Mutating a minibinder against a Pseudonocardiaceae toxin deaminase

The target was the nucleic acid/nucleotide deaminase of a polymorphic toxin system from Pseudonocardiaceae, possibly just one domain of the protein.

Target sequence: MLRGRRNAPMTGHIEVDGRDYGTLSATHQDTWTTEVAQRIRALGMPADALNVKNHVEMKAVVATVRSGARNARVIINHAPCGSEPRAPIGCEQYLPVFIPKGCSVTVLGTDAQGNLFQQTYLGRAPA

The starting design, a 75-residue helical minibinder: SLYMERRKLANLGTIRDDFDDFLEAVREEGPGSERAVSAAEDIMMLYDALIKMRNVTPAERRMIDNMVRIVKAIQ

Structure prediction before any mutation:
């Protein structure tokens, strides 16, 4: 039983190049959602990636790009979707091909057992 | 397979959400707004993926066909 079931707030705290960037929330749509979707389309990612366009991890990438920064840290209350055994493809698989080359996103969270999840995703997307 | 069914259901949920968002954006901001145009592009991308899937039922296909018809009529 993975956490994904808690109506936990879908928000995250974001640091961009070490500066406190504040909180982003997962909503069905806001300007960050639109920018994530635009980048997904521009990169030619599969349509399935649009299923995660509201996720904080994805919004953190576009916030980093918009800021002209290279590194973000995302603090959330869960592990990225797709990171659990047998999980459907999710942010775990999309982040490396969504983050620009030369950029990174570090996700800090908790997995379904409450243990620390910490992973740095290095970008491979075109500049 | 269970994977393909979950994939289909996720894409159907997202295209429905995007269609609702498109209609809201058209109503509130106009059919040419960035929000409406972006939602329409997402709908078309999801539609193209869904019509290639073998497990989409005739009823589901009719529903997404109708969404696309409406999007194209408004654009």
């Amino acid at each position: 039983m993975l956490r994904g079931r808690r109506n936990a707030p879908m928000t995250g705290h974001i640091e961009v190049d070490g500066r406190d960037y504040g909180t982003l929330s997962a909503t069905h749509q806001d300007t960050w959602t639109t920018e994530v979707a635009q980048r997904i389309r521009a990169l030619g990612m599969p349509a399935d990636a649009l299923n995660v366009k509201n996720h904080v991890e994805m919004k953190a990438v576009v916030a980093t790009v918009r800021s002209g920064a290279r590194n973000a840290r995302v603090i959330i209350n869960h592990a990225p979707c797709g990171s659990e055994p047998r999980a459907p493809i999710g942010c775990e698989q999309y982040l490396p091909v969504f983050i620009p080359k030369g950029c990174s996103v570090t996700v800090l969270g908790t997995d379904a057992q409450g243990n620390l999840f910490q992973q740095t995703y290095l970008g491979r997307a075109p500049a | 397979s269970l994977y393909m069914e979950r994939r289909k259901l996720a894409n159907l949920g997202t295209i429905r959400d995007d269609f609702d968002d498109f209609l809201e954006a058209v109503r509130e901001e106009g059919p040419g707004s960035e929000r409406a145009v972006s939602a329409a592009e997402d709908i078309m991308m999801l539609y193209d993926a869904l019509i290639k899937m073998r497990n989409v039922t005739p009823a589901e296909r009719r529903m997404i066909d109708n969404m696309v018809r409406i999007v194209k009529a408004i654009q």

All structures and binding effects here were computed with a model, and none was measured.

The binder lay against the target with its first two helices. From helix 1, R6, R7, N11, T14, D18 and D21 reached the target's P88, D48, N51, K53 and Q29. On helix 2, E34 hydrogen-bonded to the target's Q38, while S38, E41 and D42 gathered around the target's R41. Farther along, the binder's M45 and L46 covered a small hydrophobic patch formed by the target's A47 and L50.

Each round was built on the reference, meaning the best design so far, and compared with it.

Round 1. The binder's S38, which hydrogen-bonded to the target's R41, was mutated, S38->E. Predicted binding fell far below the reference, and the model could not place the variant reliably. A glutamate near an arginine sounds attractive, but the binder already had E41 and D42 there, and a longer, charged side chain may not have fitted where serine did.

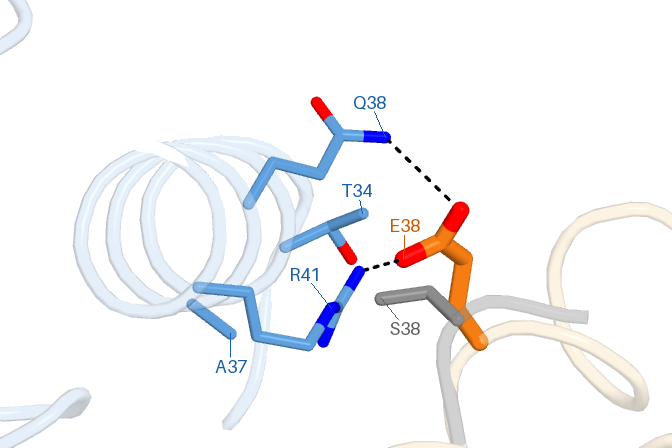
S38->E near the target's T34, A37, Q38 and R41, with the old side chain gray, the new one orange and target residues blue. Here and below, any dashes link polar atoms that lie close in one sampled model; the text follows the consensus of the predictions, so the two can differ.

Round 2. D17->P replaced a binder residue in helix 1 that had no consistent contact with the target. With this mutation, the target was predicted to find the binder a much looser partner, and no dependable binding mode emerged. Proline lacks the backbone NH that a helix needs, so it probably distorted the stretch carrying the binder's T14, D18 and D21.

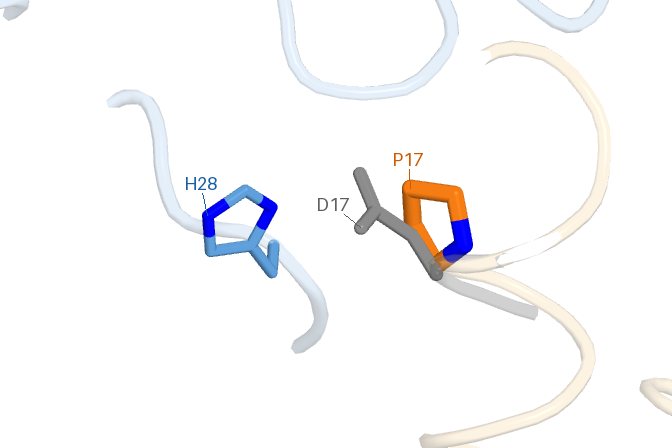
D17->P laid onto the reference pose, with the target's H28.

Round 3. E41->Q + L46->H changed two residues on helix 2. The binder's E41 had packed against the target's R41 and formed a salt bridge with it, and L46 had rested on the target's A47 and L50. In the model, the pair left the binder far worse at binding, with its position uncertain. Losing the charge or making the hydrophobic contact more polar could each have been responsible.

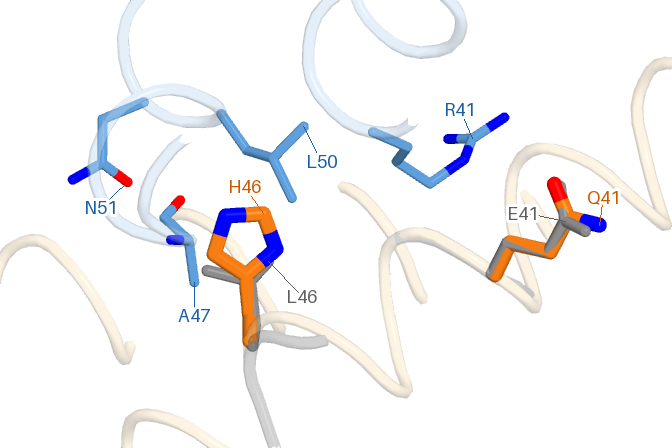
E41->Q + L46->H laid onto the reference pose, with the target's R41, A47, L50 and N51.

Round 4. R7->F swapped out the binder arginine that lay against the target's D48 and paired with its charge. In a word, the prediction was worse. The new contacts could not be read with confidence, but phenylalanine offers a carboxylate no countercharge, so the missing salt bridge was the likely cause.

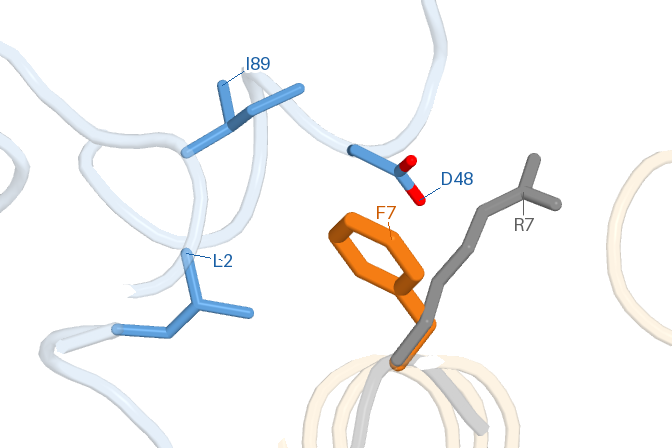
R7->F with the target's L2, D48 and I89.

Round 5. A10->G + L46->Q altered a binder alanine that only grazed the target's N51, along with the leucine on the target's A47 and L50. Predicted recognition was far poorer than in the reference, and the model settled on no clear arrangement. Glycine tends to loosen a helix and glutamine is a poor match for a hydrophobic patch, so either may have contributed.

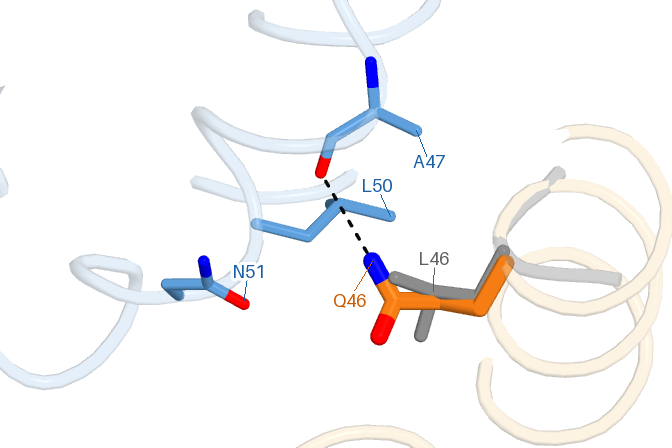
L46->Q with the target's A47, L50 and N51.

Round 6. R6->W + S38->L brought in two hydrophobic side chains. The binder's R6 had leaned on the target's P88, and S38 had hydrogen-bonded to the target's R41. Computed binding went down, with no trustworthy placement. Leucine could not supply serine's hydroxyl and is bulkier, which may have mattered, though the tryptophan's share was unknown.

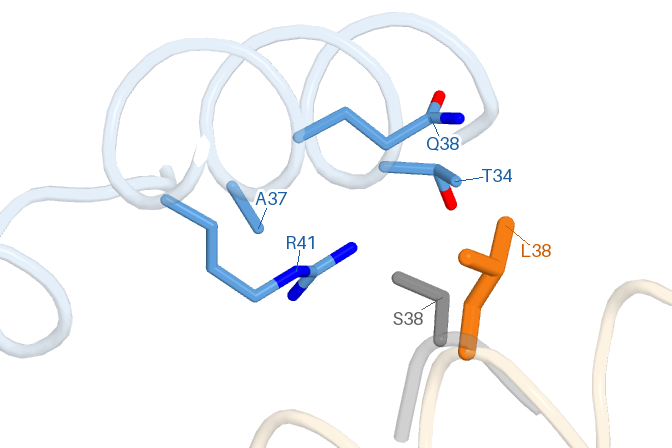
S38->L with the target's T34, A37, Q38 and R41.

Round 7. N11->F + L46->N replaced the binder's N11, a hydrogen-bond partner of the target's N51, and the leucine covering the target's A47 and L50. The target was expected to hold this variant much more loosely, and its orientation was unresolved. Asparagine is polar and a poor helix former, a plausible liability at position 46. The effect of the phenylalanine could not be separated from it.

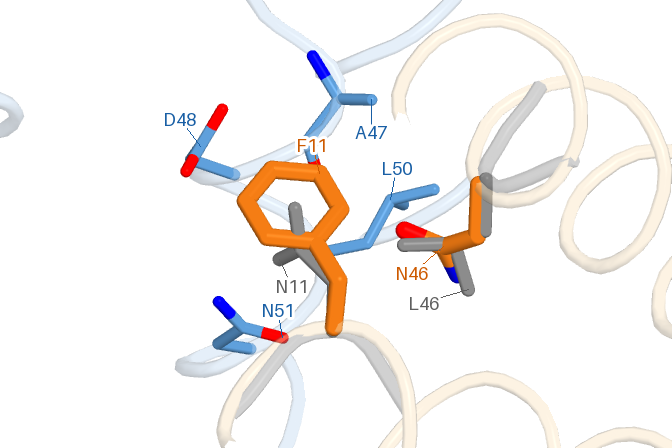
N11->F + L46->N laid onto the reference pose, with the target's A47, D48, L50 and N51.

Round 8. R7->D + L46->F changed the binder's salt-bridge partner for the target's D48 and its leucine on the target's A47 and L50. The modelled binder came out far worse at binding, without a convincing docked structure. Aspartate would have set one negative charge against another. Phenylalanine kept position 46 hydrophobic, but its ring may have been the wrong shape.

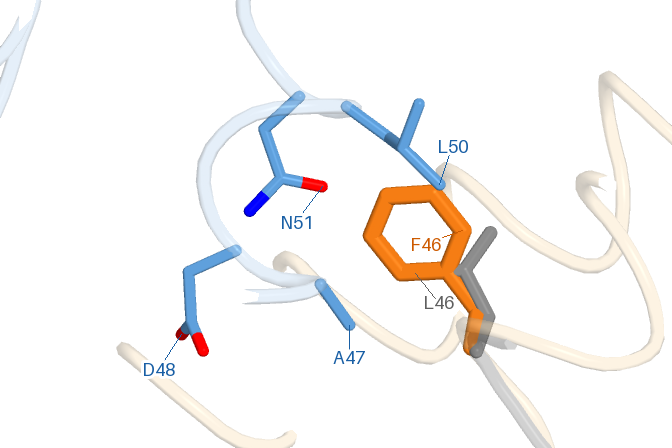
L46->F laid onto the reference pose, with the target's A47, D48, L50 and N51.

Round 9. D42->Y + A49->Q fell on helix 2. The binder's D42 had formed salt bridges with both R41 and K53 of the target and touched its L50, whereas A49 just brushed the target's A47. The predicted verdict was much worse, and the complex was too uncertain to interpret. Losing two salt bridges was the obvious suspect, although this pair alone could not establish that.

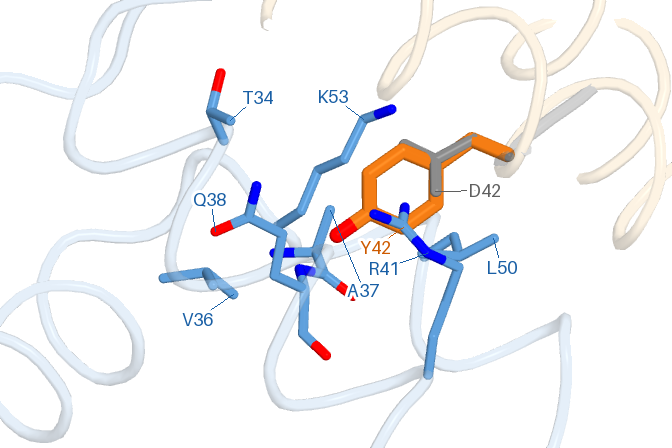
D42->Y laid onto the reference pose, with nearby target residues including R41, L50 and K53.

Round 10. G32->S + E41->L paired a binder loop glycine that had no regular target contact with the glutamate salt-bridged to the target's R41. Modelled recognition dropped far below that of the reference, leaving no reliable pose. As in round 3, position 41 lost its negative charge, which may explain both results. The serine could also have strained a loop that relied on glycine's flexibility.

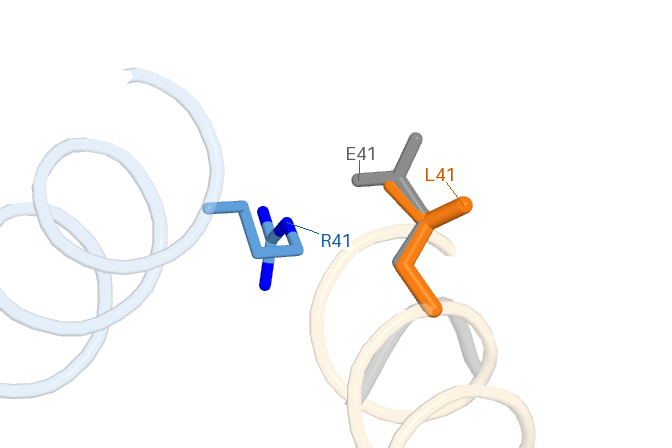
E41->L with the target's R41.

Round 11. R7->Y + D18->N replaced two charged residues on helix 1. The binder's R7 had paired with the target's D48, and D18 with the target's K53. Predicted binding was sharply down, and the model was unsure where the binder belonged. Both new side chains can hydrogen-bond, but neither is charged, so the helix had probably lost two electrostatic anchors at once.

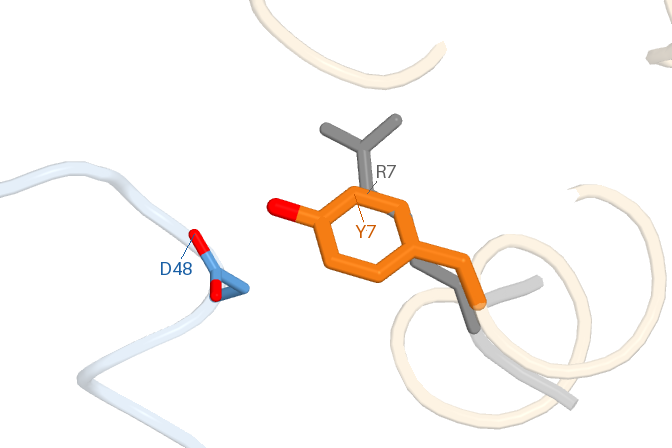
R7->Y with the target's D48.

Round 12. D42->Y was tried alone, replacing the binder aspartate that bridged the target's R41 and K53 and touched L50. The target was predicted to find this a far looser partner, again with no well-defined complex. This mutation was therefore enough for a large loss without the A49->Q of round 9. A bulky, neutral ring presumably could not stand in for a compact carboxylate between two positive charges.

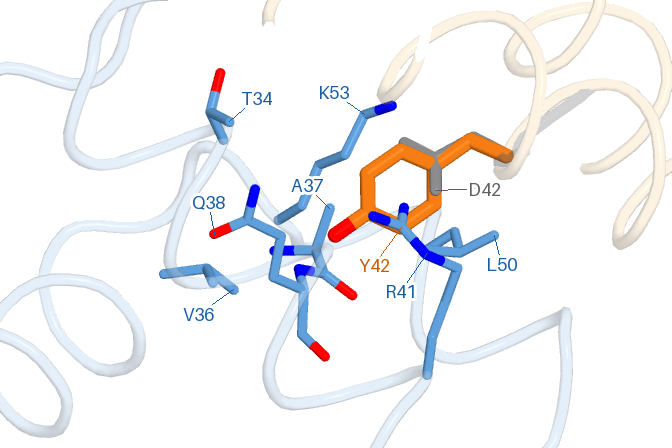
D42->Y alone, laid onto the reference pose, with nearby target residues including R41, L50 and K53.

Round 13. S38->H + L46->Y put rings in place of the binder's serine at the target's R41 and its leucine on the target's A47 and L50. In the model, they left the binder much worse at binding and without a credible position. Crowding was possible at either site. All three replacements for S38 had been larger than serine, and all had appeared in variants that lost ground.

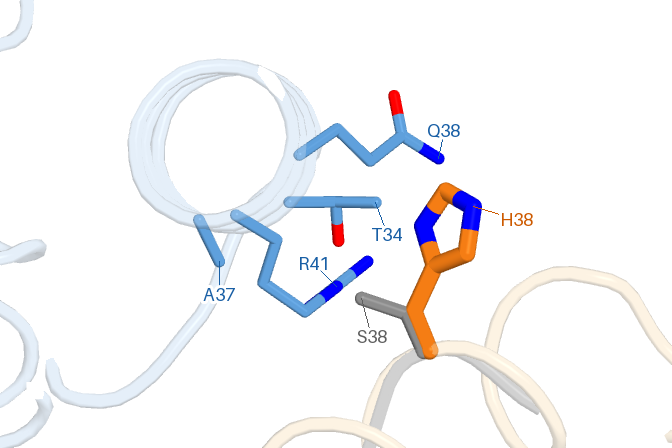
S38->H laid onto the reference pose, with the target's T34, A37, Q38 and R41.

Round 14. A10->Q lengthened the binder side chain that made glancing contact with the target's N51. In a word, the prediction was neutral. The glutamine skimmed the target's N51 and P88 without gripping either, which suggested a rim position with room to spare. The starting design remained the reference.

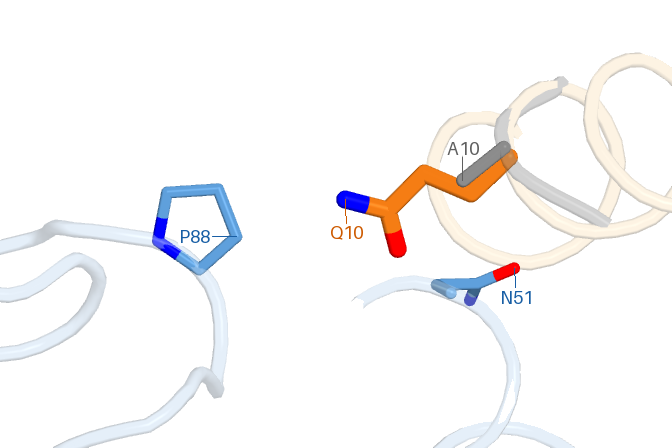
A10->Q with the target's N51 and P88.

Round 15. N11->L + I70->T changed the binder asparagine that hydrogen-bonded to the target's N51 and a helix 3 isoleucine with no lasting target contact. Predicted recognition was greatly improved, and this variant became the reference, with both mutations carried forward. L11 now packed against the target's D48, while T70 still made no steady contact. Leucine favors helices more than asparagine does and may have fitted snugly against the target. That made it the likelier contributor, but neither mutation was tested alone, and the phenylalanine variant of round 7 gave no support for hydrophobic residues in general here.

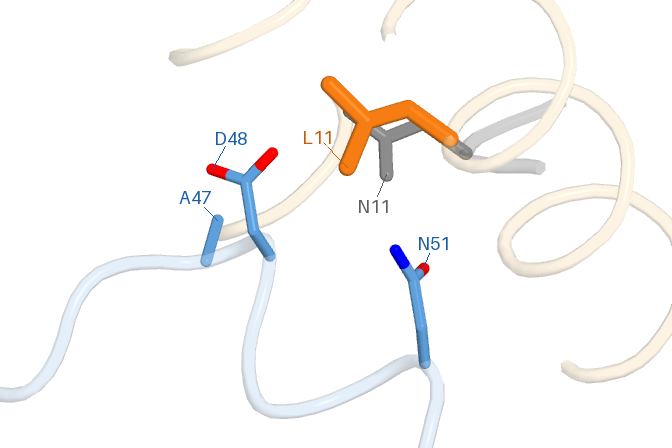
N11->L with the target's A47, D48 and N51.

Round 16. R16->K exchanged one positive side chain for another at a binder position on helix 1 with no persistent target contact. Computed binding rose over the new reference, and the mutation was kept. K16 did not engage the target either, so the contacts did not explain the gain.

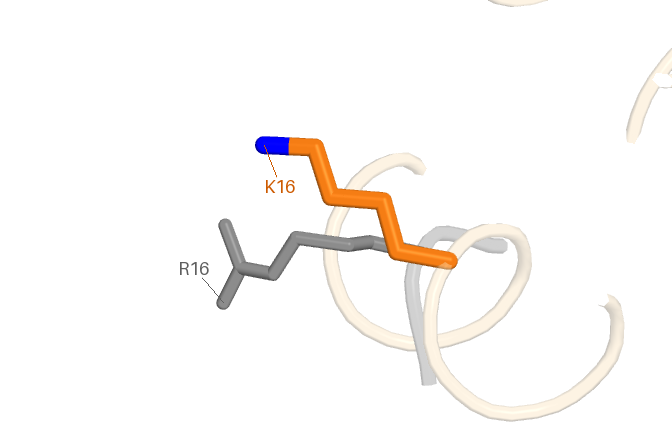
R16->K, with no target residue close enough to be drawn.

The best design overall carried N11->L + R16->K + I70->T. It was predicted to bind far better than the starting design, with a confidently modelled interface.

Final sequence: SLYMERRKLALLGTIKDDFDDFLEAVREEGPGSERAVSAAEDIMMLYDALIKMRNVTPAERRMIDNMVRTVKAIQ

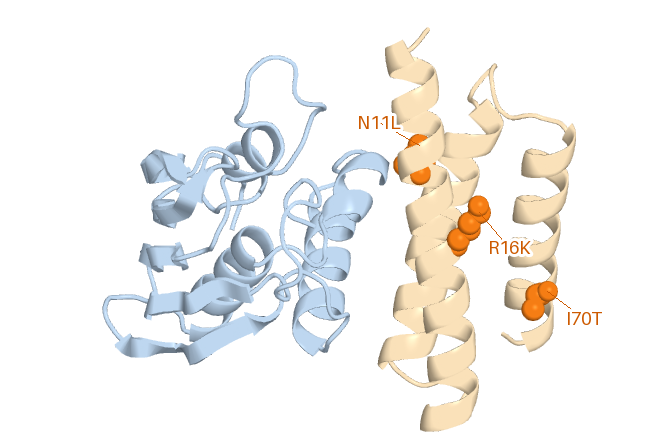
The final complex, with the target pale blue, the binder pale orange and the side chains that differ from the start shown as orange spheres.

So what did this target want? The predictions favored matching its charges: a positive R7 on the binder for the target's D48, and acidic D18, E41 and D42 for the target's K53 and R41. The evidence was most direct for R7 and D42, each of which was mutated alone. They also favored a small hydrogen-bonding serine at binder position 38, beside the target's R41.

For packing, the favored design used flexible or branched hydrophobic side chains, with M45 on the target's R41, A47 and L50, L46 on L50, and L11 against D48. Every variant that replaced L46 scored much worse, though each carried a second mutation. The binder's T14, D21 and E34, never varied, completed the interface at the target's L50 and N51, Q29, and T34 and Q38, respectively.

The predictions argued against neutralizing or reversing the paired charges, enlarging S38 and putting proline in helix 1, and more tentatively against polar or aromatic residues at binder position 46.